Design review of a minibinder against a Methylobacterium phage tail terminator-like protein

A tyrosine on a strand of the phage tail terminator-like protein from Methylobacterium lay against both helices of the 66-residue starting binder. All structures and changes in binding described here came from computer prediction, and none was measured experimentally.

Target sequence: MAHKTVIDAVEGRLAERWSSPDAVAARQAAGLPALPFFGANTPENAEVPQDGSAYLEIQYPYSETVQATLGRVYRESGGFAIFVNFERGGGAEKASILADQLATLFRDRRFGGIQTFSPSSPVIDDRNEEGLYYSLSIAVPYEYVFRDDNSGGFYD

Starting binder: SLEVMMLRDDLRIAQSAVDKLQAMIAKGKGNRKILQAILDSFQAKYASVMAEYKVADAEDRRRNGQ

Here is the predicted structure of the unmutated complex.
Amino acid sequence: MAHKTVIDAVEGRLAERWSSPDAVAARQAAGLPALPFFGANTPENAEVPQDGSAYLEIQYPYSETVQATLGRVYRESGGFAIFVNFERGGGAEKASILADQLATLFRDRRFGGIQTFSPSSPVIDDRNEEGLYYSLSIAVPYEYVFRDDNSGGFYD
Amino acid sequence: SLEVMMLRDDLRIAQSAVDKLQAMIAKGKGNRKILQAILDSFQAKYASVMAEYKVADAEDRRRNGQ
Repeated sequence: MAHKTVIDAVEGRLAERWSSPDAVAARQAAGLPALPFFGANTPENAEVPQDGSAYLEIQYPYSETVQATLGRVYRESGGFAIFVNFERGGGAEKASILADQLATLFRDRRFGGIQTFSPSSPVIDDRNEEGLYYSLSIAVPYEYVFRDDNSGGFYD
Repeated sequence: SLEVMMLRDDLRIAQSAVDKLQAMIAKGKGNRKILQAILDSFQAKYASVMAEYKVADAEDRRRNGQ
């Protein structure tokens, strides 16, 4: 499981940049869906759409923290995944456009105390016959560098 | 040198990520396609850092009379 700082940074960037009213309106004016996101900070009682409406899902499948050689510096390295869930028959072209926009949002960025690197090319989940939705996903590698404060904090 | 030491840290971390991701994929844990994409990224990072490390290490040895 990624550090809370990483989850907050990723989902905060989505909230600020992806889910802003202006961004949603711009996507809808271009014929693209609003694409609300569901991640680790989403309340457990929130329901993902079941009516064919497109949505994002965020997962954190890998992270590892190690101490750097110098100082009291720790480095978490990992990857998160963004799944673009589209109604079957709803057009893989739109999913690809949205995946490219999401890759741009996270390509080589520094925000919320983390650094992201190059996102993967889109990966298709072709379980089309199993349900209403299909997925197109990208994986984003990241690093989170932090220090342990040893100068008189409450938990030293 | 500081540069060589930092590149060694980068190599160690990238290698650890590669090893753990390979183990996760071998065990059938999680989404294989996504884990493979992350693994490919850390393998590329390892290769890139290794090339940089070889240059930096050779330079460091030259400056220290090696």

Each candidate carried one substitution in the parent, meaning the best binder up to that point.

The first candidate, Ile13→Tyr, replaced a residue of the binder's first helix that rested against the target's Val66 and Arg75. Computed binding went down. The tyrosine kept both neighbours and reached target Ala68, hydrogen bonding to its backbone, while binder Asp9 lost touch with that alanine. The larger ring may have crowded Asp9.

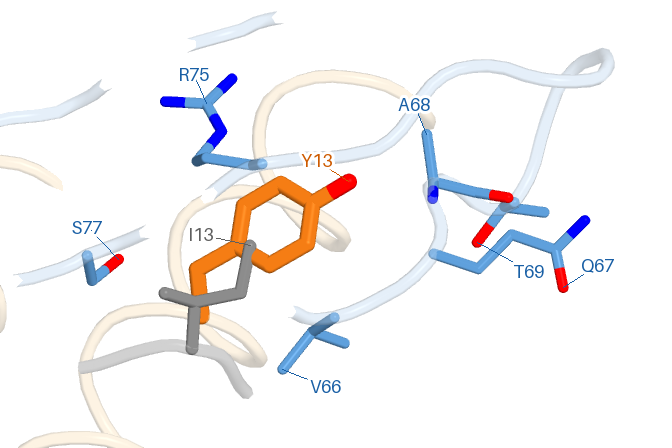
Ile13→Tyr, with the old side chain in gray, the new one in orange, and target residues including Val66, Ala68 and Arg75 in blue. Each close-up shows one of several predicted models, with close polar atoms joined by dashes; the discussion ignores those that don't recur across predictions.

Arg12→His changed an arginine that hydrogen bonded to the backbone of target Gln67. The substitution was predicted to be damaging. Histidine found no lasting contact, probably because it was too short to span the gap.

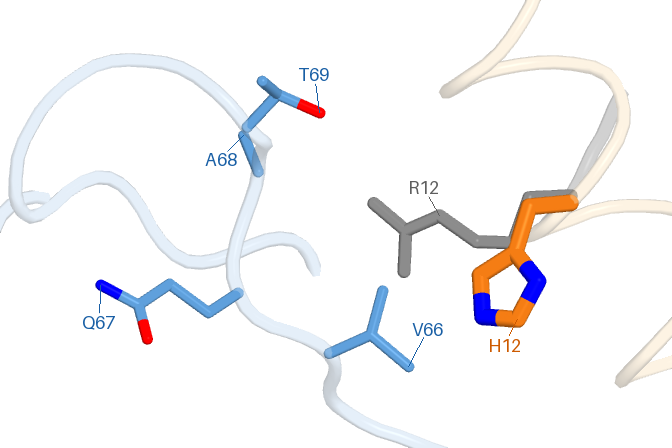
Arg12→His beside target Gln67, Ala68 and Thr69.

In the second helix, Phe42→Thr replaced a ring that lay against target Tyr62, Ser77 and Gly78. Computed binding fell sharply. Threonine had no stable hold on the target, and binder Ile38 left target Ala139, although binder Asp9 gained a salt bridge to target Arg75. A small polar side chain presumably could not cover the shallow surface around the glycine.

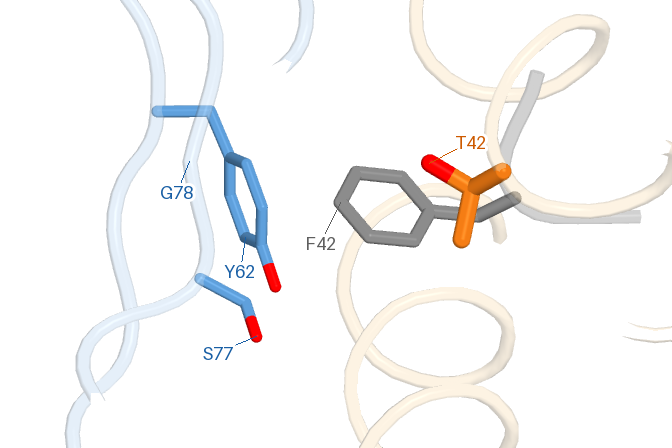
Phe42→Thr with target Tyr62, Ser77 and Gly78.

Asp10→Gln took the charge from a residue that formed a salt bridge with target Arg75. This was expected to reduce affinity greatly. The binder could no longer be placed reliably, so there were no new contacts to interpret, but the charge pair may have helped fix the first helix in position.

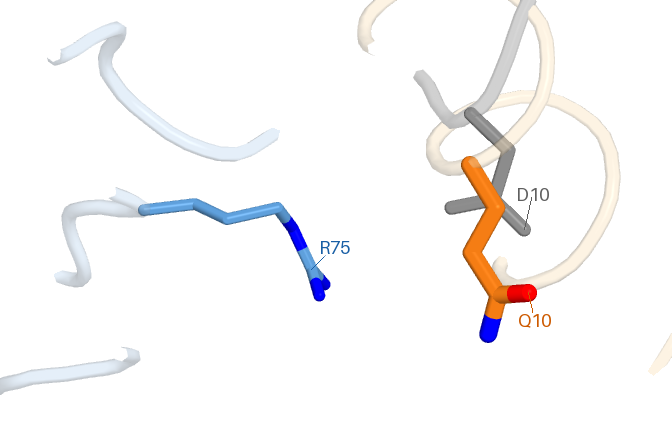
Asp10→Gln opposite target Arg75.

Phe42→Met put a flexible chain in place of the ring touching target Tyr62, Ser77 and Gly78. It was predicted to be damaging, though less so than threonine. Methionine retained only the contact with Gly78. Together, the two variants suggested that hydrophobic bulk helped here and that a broad, flat ring covered the surface better.

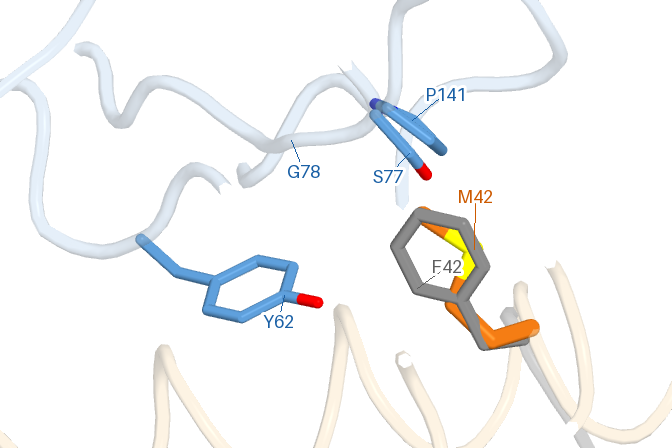
Phe42→Met near target Tyr62, Ser77, Gly78 and Pro141.

Ser16→Arg altered a serine that hydrogen bonded to target Glu64. Computed binding was essentially unchanged, and the parent was kept. Arginine formed a salt bridge with Glu64 and leaned on target Val66, gains perhaps offset by the cost of ordering a long, well-solvated side chain.

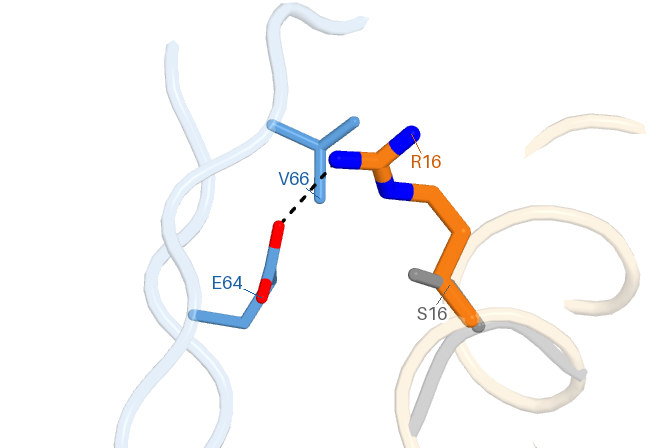
Ser16→Arg with target Glu64 and Val66.

Leu21→Met exchanged a first-helix leucine that sat against target Tyr62. The change was predicted to be severely damaging, and no dependable binding arrangement emerged. Leucine's branched shape may have mattered against the ring or between the helices, but no contacts were available to confirm this.

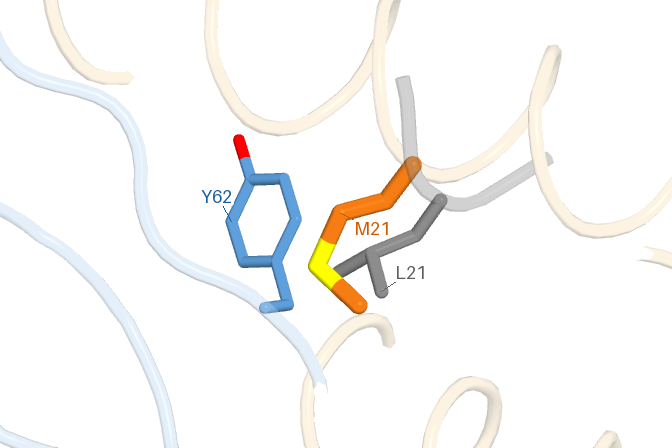
Leu21→Met next to target Tyr62.

Leu35→Phe enlarged a second-helix residue that only grazed target Pro61. Computed binding declined. The ring met target Pro61 and Tyr62, and binder Met24 also reached Tyr62, but binder Ile38 lost target Ala139. The added bulk may have shifted the helix, showing how new contacts can accompany a poorer fit.

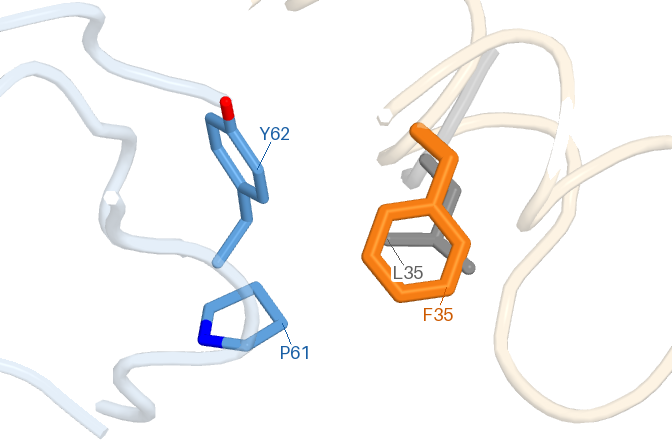
Leu35→Phe alongside target Pro61 and Tyr62.

Arg12→Ala trimmed the side chain that bonded to the backbone of target Gln67. A large reduction in affinity was expected. Alanine made no persistent contact, and binder Asp9 no longer nestled against target Ala68 and Thr69. Since histidine had also lost the bond but left Asp9 undisturbed, position 12 may additionally have supported its neighbour.

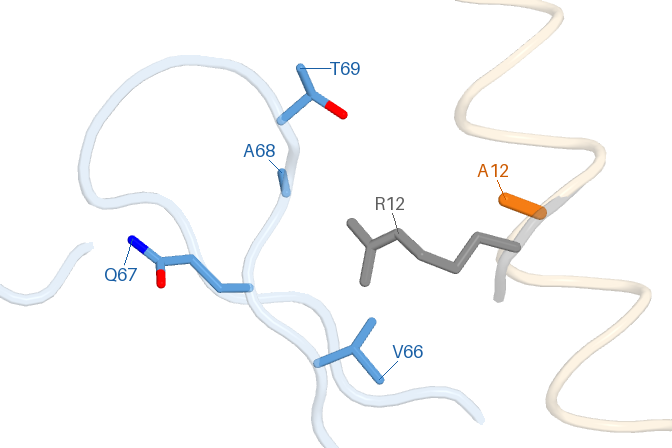
Arg12→Ala facing target Val66 through Thr69.

Near the start of the first helix, Met5→Ile replaced a residue touching Thr69 and Leu70 in a target loop. Computed binding went up, and this candidate became the parent. Isoleucine touched the same residues, so the contacts alone did not explain the gain. Its stiffer, branched side chain may have fitted the loop at less cost in flexibility.

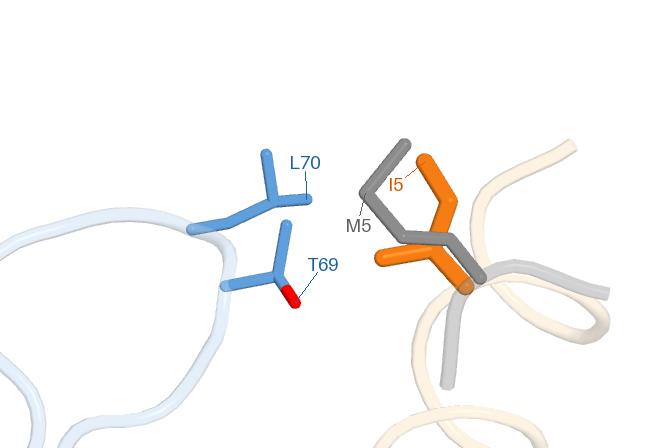
Met5→Ile at target Thr69 and Leu70.

With Ile5 carried forward, Asp9→Tyr changed an aspartate that lay against target Ala68 and Thr69 and hydrogen bonded to the threonine's backbone and side chain. It was predicted to be highly damaging. Tyrosine touched target Ala68 and Arg75 and bonded to the Gln67 backbone, while binder Arg12 lost its bond there and binder Ile5 left the loop. The ring apparently disrupted a network that the compact aspartate had supported.

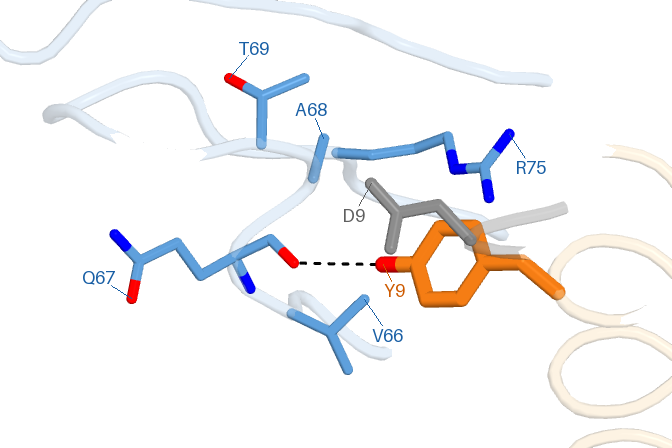
Asp9→Tyr among target Gln67, Ala68, Thr69 and Arg75.

Ile13→His placed a polar ring where isoleucine met target Val66 and Arg75. Computed binding dropped steeply. Histidine kept those partners, but contacts shifted elsewhere. Binder Ile5 lost target Thr69, binder Ile38 lost target Ala139, and binder Lys20 lost its salt bridge to target Glu64, while the binder's Asp9 and Phe42 gained target Arg75 and Pro141, respectively. As with tyrosine, a ring seemed to suit this spot less well than a compact aliphatic group.

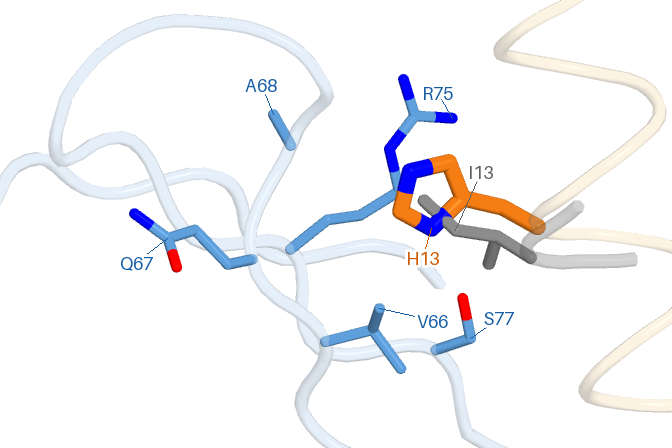
Ile13→His with target Val66, Arg75 and their neighbours.

Ile5→Phe enlarged the residue resting on target Thr69 and Leu70. This was expected to reduce affinity. Both contacts survived and binder Arg12 gained a hydrogen bond to Thr69, but binder Asp9 lost target Ala68 and the salt bridge from binder Lys20 disappeared. The loop probably accommodated isoleucine more easily than either a wide ring or a long methionine.

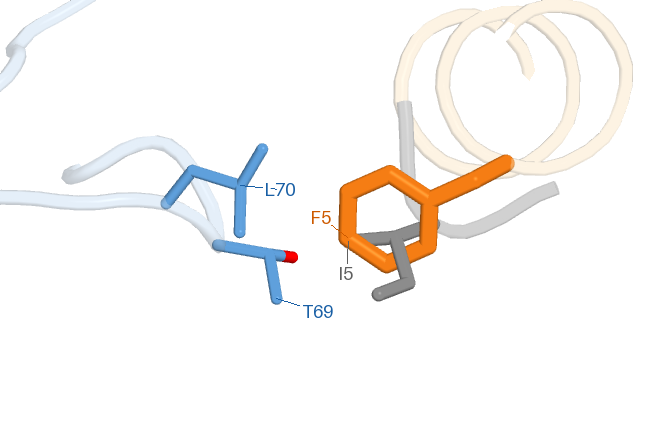
Ile5→Phe beside target Thr69 and Leu70.

Ile34→Gln altered a second-helix residue lying on target Ala81, Phe83 and Ala139. Computed binding decreased. Glutamine stayed against Ala81 and Phe83 but lost Ala139, and binder Lys20 again lost its salt bridge. A polar amide was likely a poor match for this nonpolar patch.

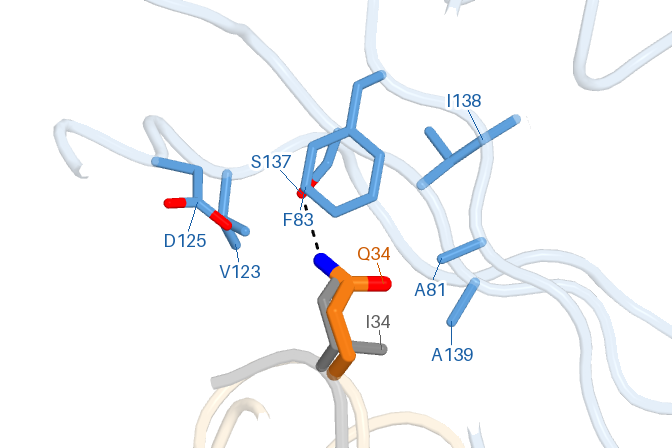
Ile34→Gln over target Ala81, Phe83 and Ala139.

Lys20→Ser shortened a first-helix lysine that, in this parent, lay along target Glu64 and formed a salt bridge with it. The substitution was predicted to be tolerated, with no clear gain, and was not carried forward. Serine hydrogen bonded to Glu64 and touched target Tyr62, which may have compensated for the missing charge pair.

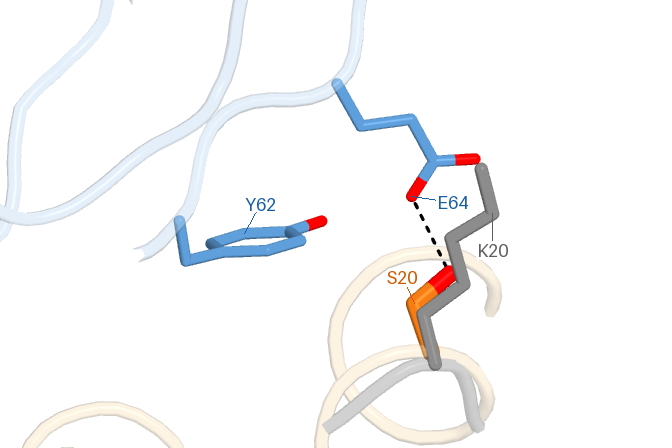
Lys20→Ser near target Tyr62 and Glu64.

Ser41→Phe replaced a small second-helix residue in contact with target Pro141. It was predicted to be advantageous, and the candidate became the parent. The ring kept Pro141 and reached target Phe117. Binder Ile34 gained target Ser137, while binder Phe42 gave up target Tyr62 and Gly78. Covering the hydrophobic proline and phenylalanine plausibly outweighed those losses.

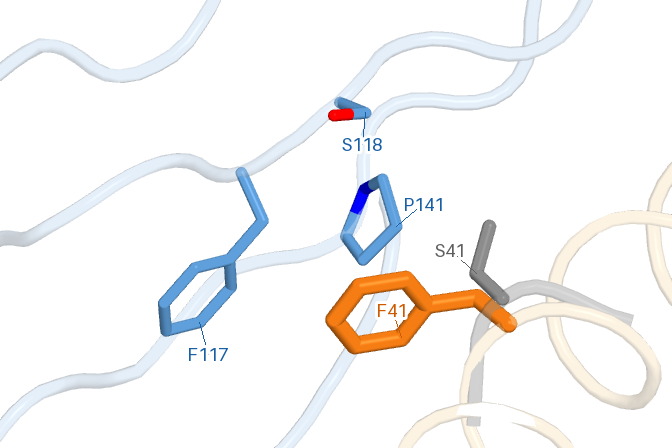
Ser41→Phe with target Phe117, Ser118 and Pro141.

The best design overall combined Met5→Ile and Ser41→Phe. Its computed binding was far better than that of the starting binder, and its interface was predicted with confidence.

Final binder: SLEVIMLRDDLRIAQSAVDKLQAMIAKGKGNRKILQAILDFFQAKYASVMAEYKVADAEDRRRNGQ

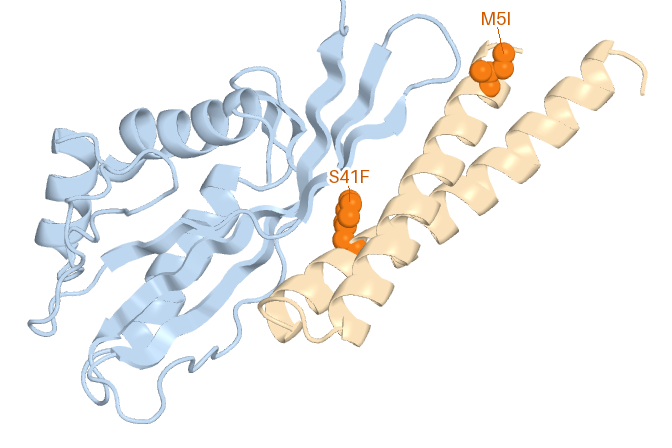
The whole final complex, with the target in pale blue, the binder in pale orange, and binder Ile5 and Phe41 as orange spheres.

Along the binder's first helix, the predictions favored a branched hydrophobic Ile5 on target Thr69 and Leu70, Ile13 against target Val66 and Arg75, and Leu21 on target Tyr62. They also favored keeping specific polar partners, with binder Asp9 bonded to target Thr69, binder Asp10 paired with target Arg75, and the long binder Arg12 reaching the backbone of target Gln67. Binder positions 16 and 20, facing target Glu64, each accepted serine or the basic residue tried there.

Along the second helix, the predictions favored hydrophobic cover, with Ile34 on the patch around target Phe83, Phe41 on target Phe117 and Pro141, and Phe42 by target Ser77. They argued against rings at binder positions 5, 9, 13 and 35, loss of the charge at 10, shorter side chains at 12, polar ones at 34 and 42, and flexible methionine at 5, 21 or 42.